Side-chain swaps in a minibinder against an OmpH family protein

The target is an OmpH family outer membrane protein from a Deltaproteobacteria bacterium. Its binding site is a long, mostly helical surface where hydrophobic side chains lie among many charged ones. The starting binder had 65 residues and met this surface with two helices.

Target sequence: MRRLWVWIVAFTLLGALPVEARSIKIGYVDVQRVLSESRRGQEAKARIEARGAELDRRFQQMQREVKALKEEIEKKGSLMSESALRERQRQYEQKVRQLEDFVRDSRQELQEMERQMVSDLLKEIEGIIAEIGKKEGYTLILEKHRSFILYAPEEIDLTEEVIKALDSKGK

Starting binder: DDDDDDDDDDLADWVSSEFRIITDAIAKSMAEAREDADDDDDIDDAITAAYRAFFSAFRRYFASR

In silico complex, binder last:
């Protein structure tokens, strides 16, 4: 029966479907460089620096007050009544504690301020990277310093494109 | 308020790690000064030195960024 083996051969040939070949497109981003070179990153840096300078001025004022009181006790303490000397010593100890507290509070404030600004910027940067990846057909986009990249050509470096996109949307 | 925050936190922690190391060093210096100041009249000088080291490191960190 000629028709039977013809159909057997036809079924075998119809089972061979083409497999689509997919290209792989990989990029990387230097996120620290995006933070340092973008307008948004430079504005955050300037704000943290300005707060640090303000805290430094306040510390210097407090430190001068502590020093002045210490010098008063050292130079004039023998001329004071016992009660007056004790009051000056108590004031000195209080101001030293205030100086200590100020240093601790300043460190905590600056750390939290930097962390919050970095966190907010990183969320925006990651959104921009995802948009670039979708738009330009990337399979994978890697962070330069966390991905243990031993070699990559500069042609796949997306850092400048991310900086431009961040600066154009940051309004 | 989403699982995406976990990945952002790890990257943020890594980016901020140098700043945290620099600013945490002052807390260690302050604690050491308090332990070393038994009857020492120089606790205010130790606090000032620790702060000056901190602020110097703070300024260098931002000058390099």
């Amino acid at each position: 029966m000629r028709r039977l083996w013809v159909w057997i051969v036809a079924f075998t040939l119809l089972g061979a479907l083409p497999v689509e070949a997919r290209s792989i497109k990989i990029g990387y981003v230097d996120v620290q460089r995006v933070l340092s070179e973008s307008r948004r990153g430079q504005e955050a840096k300037a704000r943290i620096e300005a707060r640090g300078a303000e805290l430094d001025r306040r510390f210097q004022q407090m430190q001068r007050e502590v020093k002045a009181l210490k010098e008063e006790i050292e130079k004039k303490g023998s001329l004071m009544s016992e009660s007056a000397l004790r009051e000056r010593q108590r004031q000195y100890e209080q101001k030293v504690r205030q100086l200590e507290d100020f240093v601790r509070d300043s460190r905590q404030e600056l750390q939290e301020m930097e962390r919050q600004m970095v966190s907010d910027l990183l969320k925006e940067i990651e959104g921009i990277i995802a948009e670039i990846g979708k738009k330009e057909g990337y399979t994978l986009i890697l962070e330069k310093h966390r991905s243990f990249i031993l070699y990559a050509p500069e042609e796949i470096d997306l850092t400048e494109e991310v900086i431009k996109a961040l600066d154009s949307k940051g309004k | 308020d989403d699982d995406d925050d976990d990945d952002d936190d790890d990257l943020a922690d890594w980016v901020s790690s140098e700043f945290r190391i620099i600013t945490d060093a002052i807390a260690k210096s302050m604690a050491e000064a308090r332990e070393d100041a038994d009857d020492d009249d120089d606790i205010d000088d130790a606090i000032t030195a620790a702060y000056r080291a901190f602020f110097s490191a703070f300024r260098r960190y931002f000058a390099s960024r």

All structures and binding effects described here were computed, not measured. Each mutant was made from, and compared with, the current lead, meaning the best design up to that point. Residues belong to the binder unless marked as the target's.

Mutant 1. The Asp8Ala/Phe19Trp variant was predicted to bind more weakly than the starting design. In helix 1, Asp8 had sat near the like charge of target Glu126, while Phe19 lay against target Leu110, Gln111 and Glu114. The mutant could not be placed reliably, so its contacts were unknown. The larger tryptophan may have fitted poorly, though neither swap was tested alone.

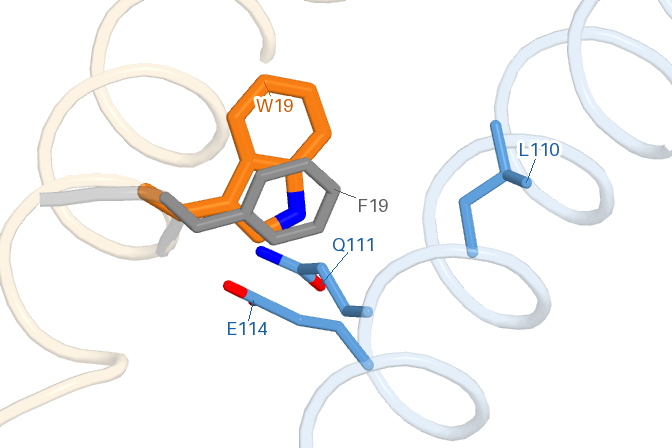
Phe19Trp beside target Leu110, Gln111 and Glu114, with the old side chain gray, the new one orange and the target's residues blue. Dashes in these pictures mark polar contacts in a single prediction; the text follows the consensus of the predictions, so the two can differ.

Mutant 2. Given Val15Ile/Phe55Tyr, the binder was expected to bind far better. Ile15 kept valine's contacts with target Leu35 and Val118 and also reached Leu122, plausibly filling that hydrophobic patch more fully. In helix 2, Tyr55 still rested on target Gly52 and Asp56 and added Ala53; small residues like glycine and alanine leave room for a ring. The pair shared the credit, and this mutant became the current lead.

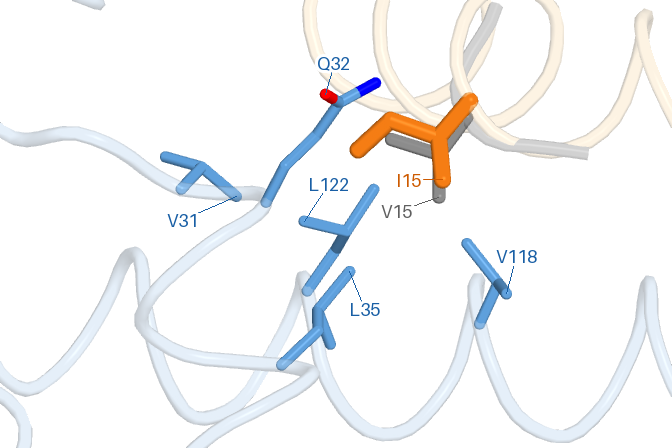
Val15Ile among target Val31, Gln32, Leu35, Val118 and Leu122.

Mutant 3. In the Ile43Lys/Asp44Phe/Tyr51Phe variant, predicted recognition of the target was better. Lys43 settled against target Val96, which isoleucine had only grazed. Phe44 gave up aspartate's salt bridge to target Lys70 and lay against Gln63, Val66, Lys67 and Leu99, while Asp41 took over the bridge. Phe51 kept tyrosine's contacts with target Asp56, Phe59 and Val103. Burying more nonpolar surface while retaining a charge pair may explain the gain. All three swaps were carried forward.

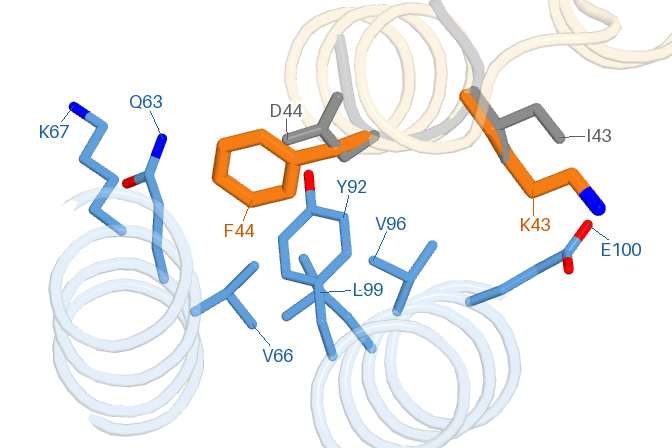
Asp44Phe and Ile43Lys near target Gln63, Val66, Lys67, Val96 and Leu99.

Mutant 4. Asp10Pro/Ala31Arg had little effect on modelled binding. Proline, which has no backbone NH, lost the backbone hydrogen bond that Asp10 made to target Arg146, suggesting that this bond mattered little. Position 31 had no lasting target contact with either side chain. The current lead was kept.

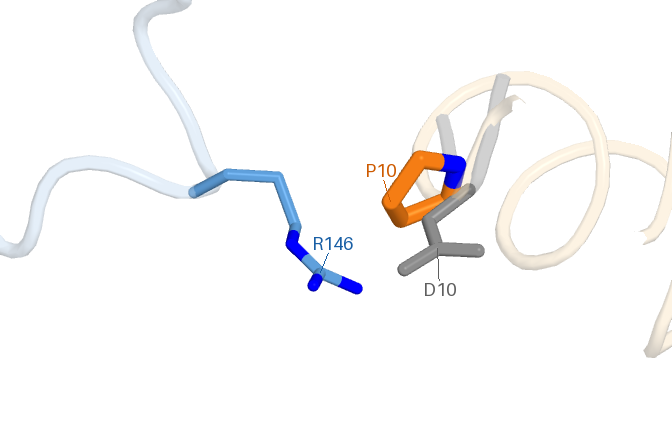
Asp10Pro beside target Arg146.

Mutant 5. The computed affinity conferred by Asp24Asn/Ala33Lys roughly equalled that of the current lead. Asp24 had formed a salt bridge with target Arg107 and a hydrogen bond with Gln111. Asparagine, similar in shape but neutral, hydrogen-bonded to both, so the charge seemed dispensable. Position 33 stayed clear of the target, and neither swap was adopted.

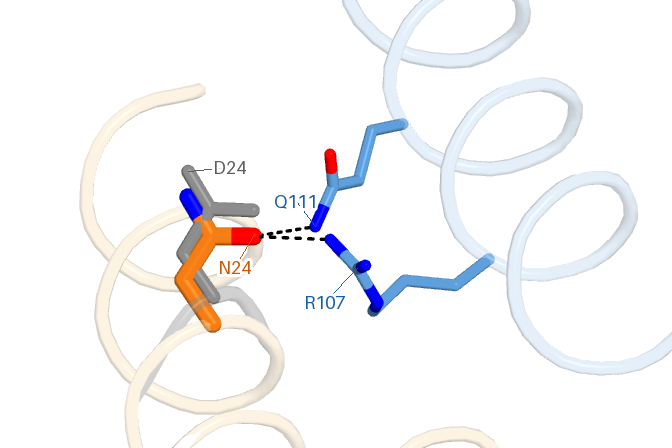
Asp24Asn with target Arg107 and Gln111.

Mutant 6. In the Ala12Met/Tyr55Thr variant, the predicted bond with the target was weaker. Met12 pressed against target Arg115, Val118, Ser119 and Leu122, where alanine had made only light contact. Thr55, however, kept target Asp56 and lost Gly52 and Ala53. Removing the ring probably cost more than methionine offered, although crowding at position 12 could not be excluded.

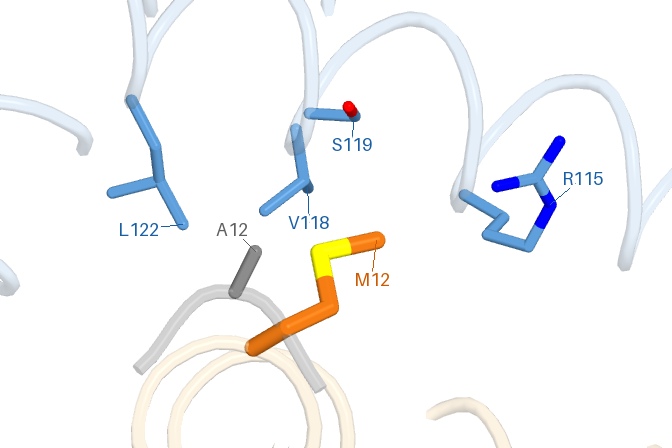
Ala12Met against target Arg115, Val118, Ser119 and Leu122.

Mutant 7. The Asp8Glu/Asp10His variant was predicted to bind on par with the current lead. The longer Glu8 reached target Glu126, adding contact but bringing like charges together. His10 lost the backbone hydrogen bond to target Arg146. This end of helix 1 appeared tolerant, and the lead stood.

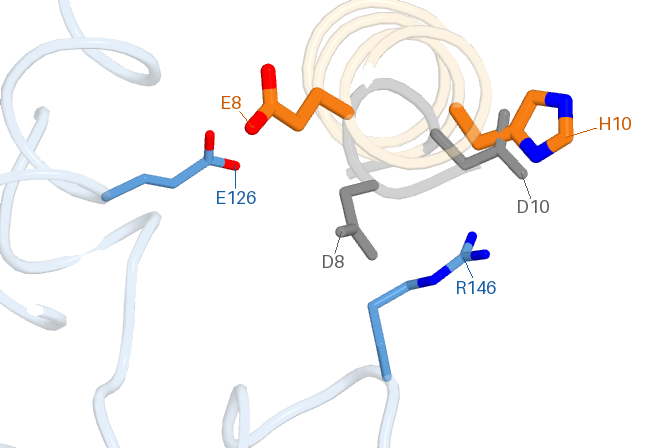
Asp8Glu and Asp10His near target Glu126 and Arg146.

Mutant 8. With Phe44Tyr/Ala63Asp, the binder was expected to bind about as before. Tyr44 stayed on target Gln63, Val66 and Leu99, gaining a hydrogen bond to Gln63 and losing contact with Lys67. Asp63 put a negative charge near target Glu49. Either ring seemed to suit position 44, though opposing effects may have cancelled. Neither swap was kept.

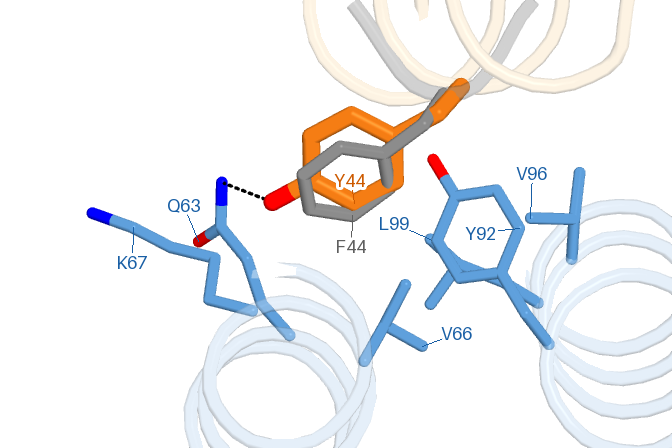
Phe44Tyr near target Gln63, Val66, Lys67 and Leu99.

Mutant 9. In the Phe19Glu/Arg52Glu variant, modelled recognition was far poorer. No dependable binding arrangement emerged, but the old contacts suggested two causes. Glu19 replaced a ring that had packed on target Leu110 with an acid close to target Glu114. Glu52 replaced the salt-bridge partner of target Asp56 with a charge that would repel it.

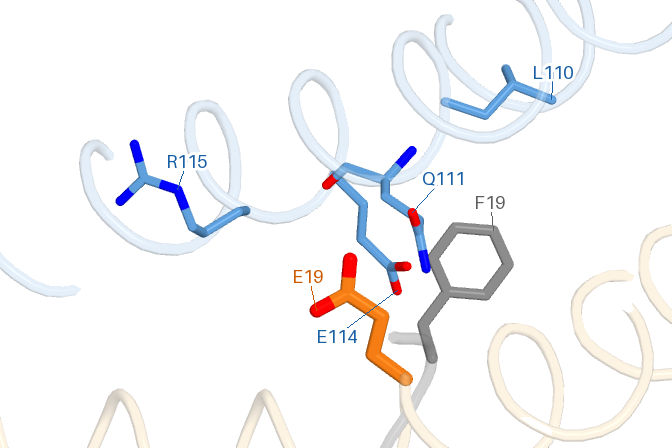
Phe19Glu near target Leu110, Gln111, Glu114 and Arg115.

Mutant 10. Ser16Thr/Ala50Glu improved predicted binding. Ser16 had touched target Arg115, whereas threonine, with its extra methyl group, lay against Glu114 and Val118. Glu50 reached target Val103, presumably through the nonpolar stem of its side chain, where alanine had made no steady contact. Tyr61 also gained a hydrogen bond to target Glu114. Both swaps entered the current lead.

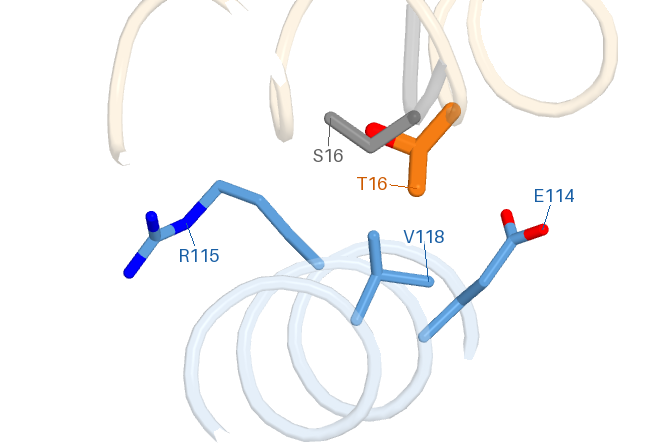
Ser16Thr beside target Glu114, Arg115 and Val118.

Mutant 11. The affinity computed for Phe19Met/Arg34Tyr/Phe51Leu trailed that of the current lead by a wide margin. The swaps removed the Phe19 ring from target Leu110 and Gln111, the Arg34 salt bridge to target Glu100, and the Phe51 ring from target Asp56, Phe59 and Val103. No trustworthy complex was obtained, and any of these losses could have been responsible.

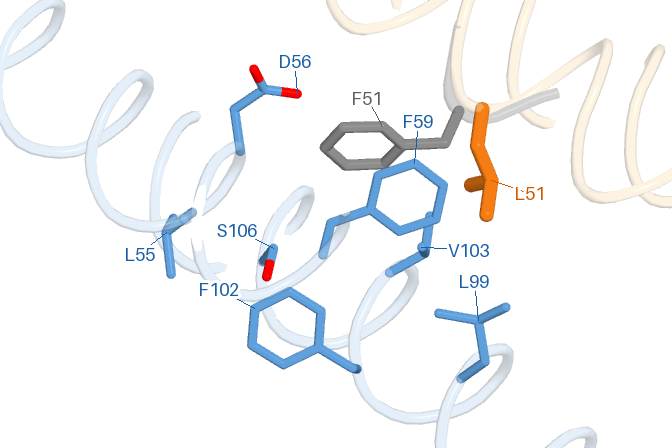
Phe51Leu near target Asp56, Phe59 and Val103.

Mutant 12. In the Asp24Gln/Phe51Leu variant, the bond with the target was predicted to be much weaker. Again the binder's position was uncertain. Since position 24 had accepted a neutral amide in mutant 5, suspicion fell on Leu51, which lacks a flat face to lay against target Phe59. Glutamine's extra length might also have disturbed the bonds to target Arg107 and Gln111.

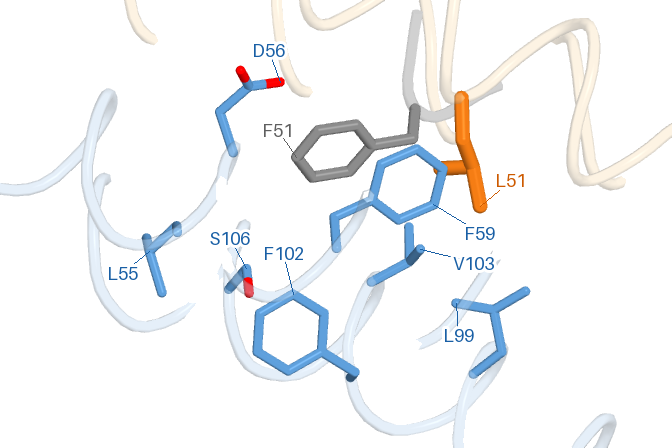
Phe51Leu among target Leu55, Asp56, Phe59, Leu99 and Val103.

Mutant 13. The Phe54Leu/Phe62Met variant was expected to match the current lead. Leu54 stayed on target Arg107 but lost Leu110. Met62 kept the backbone hydrogen bond to target Lys45 and the packing on Ile48 and Glu49, trading contact with Glu114 for packing on Lys45. Nonaromatic hydrophobic residues apparently sufficed at both positions, but were not adopted.

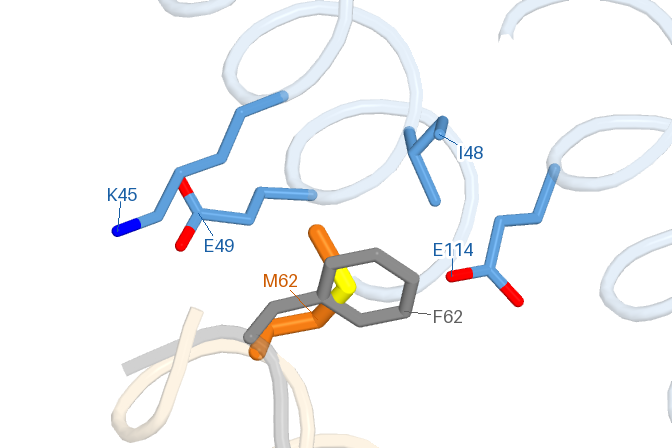
Phe62Met with target Lys45, Ile48, Glu49 and Glu114.

Mutant 14. Given Thr48Val/Phe62Met, the binder was predicted to bind much as before. Valine, shaped like threonine but lacking its hydroxyl, exchanged a hydrogen bond to target Gln63 for packing on Phe59 and Gln63, perhaps an even trade. Met62 repeated its contacts from mutant 13. The lead was unchanged.

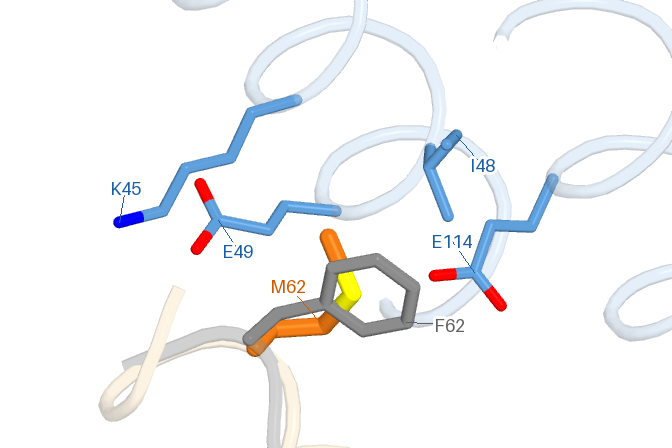
Phe62Met beside target Lys45, Ile48 and Glu49.

Mutant 15. In the Ala12Val/Thr23Gly variant, modelled recognition was intact. Val12 added target Arg115 and Val118 to alanine's contact with Ser119. Gly23 lost threonine's packing on target Arg107 and its hydrogen bond to Gln111, although the Arg20 backbone now bonded to Gln111. Gains and losses may have balanced, and neither swap was retained.

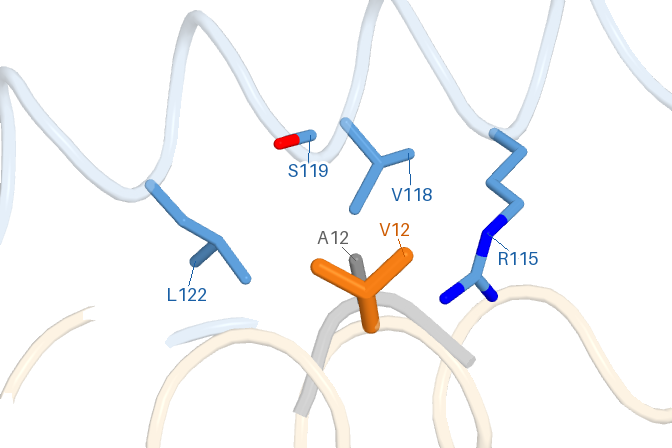
Ala12Val near target Arg115, Val118, Ser119 and Leu122.

Mutant 16. Trp14Ala/Ala31Arg/Arg65Leu left computed binding about the same. Trp14 had lain against target Gln32, His145 and Arg146, whereas alanine merely brushed Arg146. Position 31 remained off the interface, and the terminal residue 65 skimmed the target in either form. The contacts did not explain why losing so large a ring cost so little. The lead stayed.

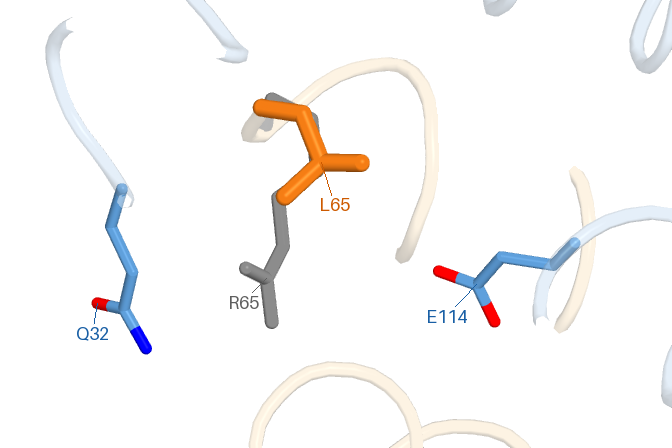
Arg65Leu with target Gln32 and Glu114.

Mutant 17. The predicted affinity of Asp9Asn/Asp10Pro/Ala31Arg was level with that of the current lead. Position 9 only grazed the target, near Ser119, before and after; Pro10 lost a faint contact with target Arg146; and Arg31 again found no partner. The salt bridge from Arg52 to target Asp56 also disappeared, hinting that it was not essential. These swaps were not kept.

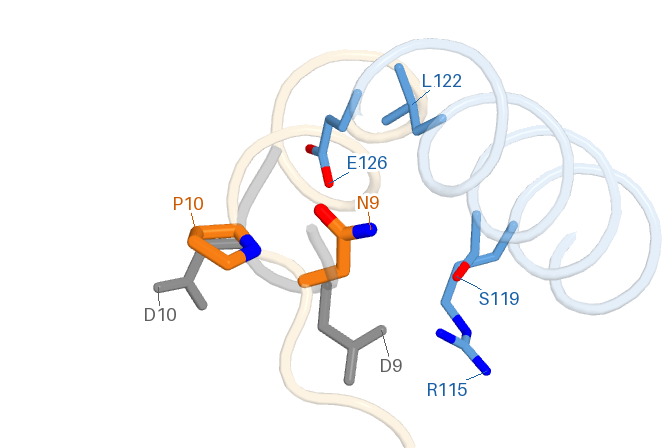
Asp9Asn and Asp10Pro near target Arg115, Ser119, Leu122 and Glu126.

Mutant 18. In the Leu11Val/Thr16Ser/Asp24Pro variant, the modelled bond with the target was far weaker. The shorter Val11 and Ser16 drew back from target Leu122 and Val118, respectively. Pro24 lost the bonds to target Arg107 and Gln111, and Phe19 and Thr23 lost packing too. Proline may have distorted helix 1, though the smaller side chains could also have contributed.

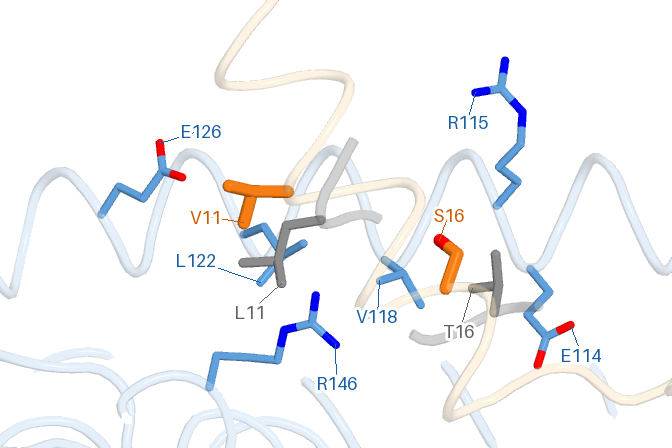
Leu11Val and Thr16Ser near target Glu114, Val118, Leu122 and Arg146.

Mutant 19. The Ala27Val/Phe51Ile variant was predicted to bind far more weakly, and its placement was unreliable. Ala27 had sat against target Arg107, where branched valine may have been too bulky. Ile51 removed the ring from target Phe59 and Val103. Every mutant with an aliphatic residue at position 51 fared badly, though each carried other swaps as well.

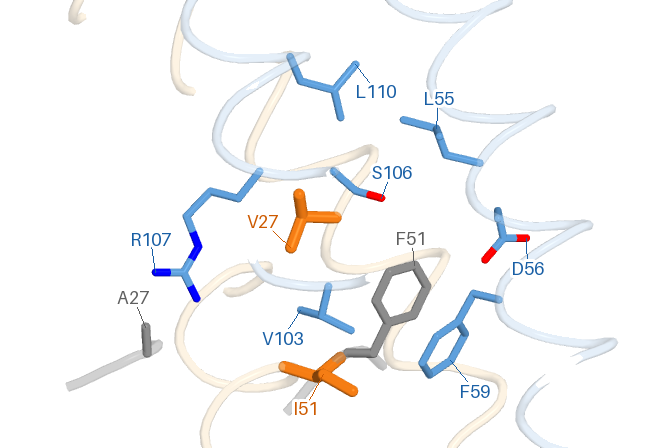
Phe51Ile and Ala27Val near target Asp56, Phe59, Val103 and Arg107.

The best design overall was mutant 10, carrying Val15Ile/Ser16Thr/Ile43Lys/Asp44Phe/Ala50Glu/Tyr51Phe/Phe55Tyr. It had a confidently modelled interface and was predicted to bind far better than the starting design.

Final binder: DDDDDDDDDDLADWITSEFRIITDAIAKSMAEAREDADDDDDKFDAITAEFRAFYSAFRRYFASR

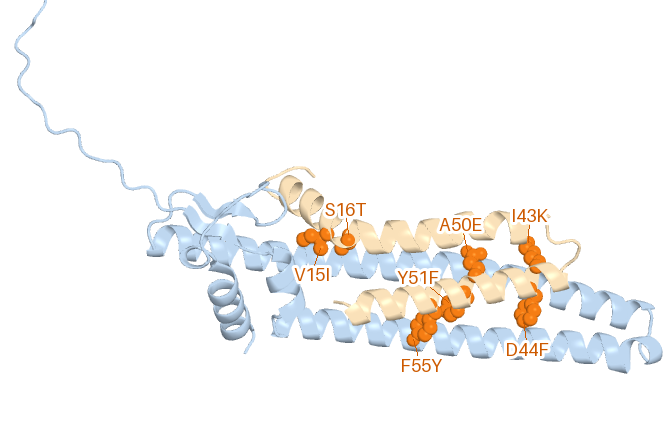
The final complex, with the target pale blue, the binder pale orange and the side chains that differ from the start shown as orange spheres.

The predictions favored nonpolar packing along both helices, with the caveat that swaps were always tested in groups. On helix 1, that meant isoleucine at 15 against target Leu35, Val118 and Leu122, threonine at 16 against target Val118, and phenylalanine at 19 against target Leu110. On helix 2, it meant aromatic rings at 44 by target Val66 and Leu99, at 51 by target Phe59 and Val103, and at 55 over target Gly52 and Ala53. Phe58, never varied, covered target Ile48 and Leu110.

Around this core, the favored design had a short hydrogen-bonding residue at 24 for target Arg107 and Gln111, Arg34 and Lys43 opposite target Glu100, Asp41 opposite target Lys70, and Glu50 against target Val103. Positions 10, 31 and 33 offered little, while 54 and 62 accepted nonaromatic hydrophobic residues. The predictions argued against replacing Phe19, losing the ring at 51 or 55, placing proline in the middle of helix 1, or turning an acid toward target Asp56.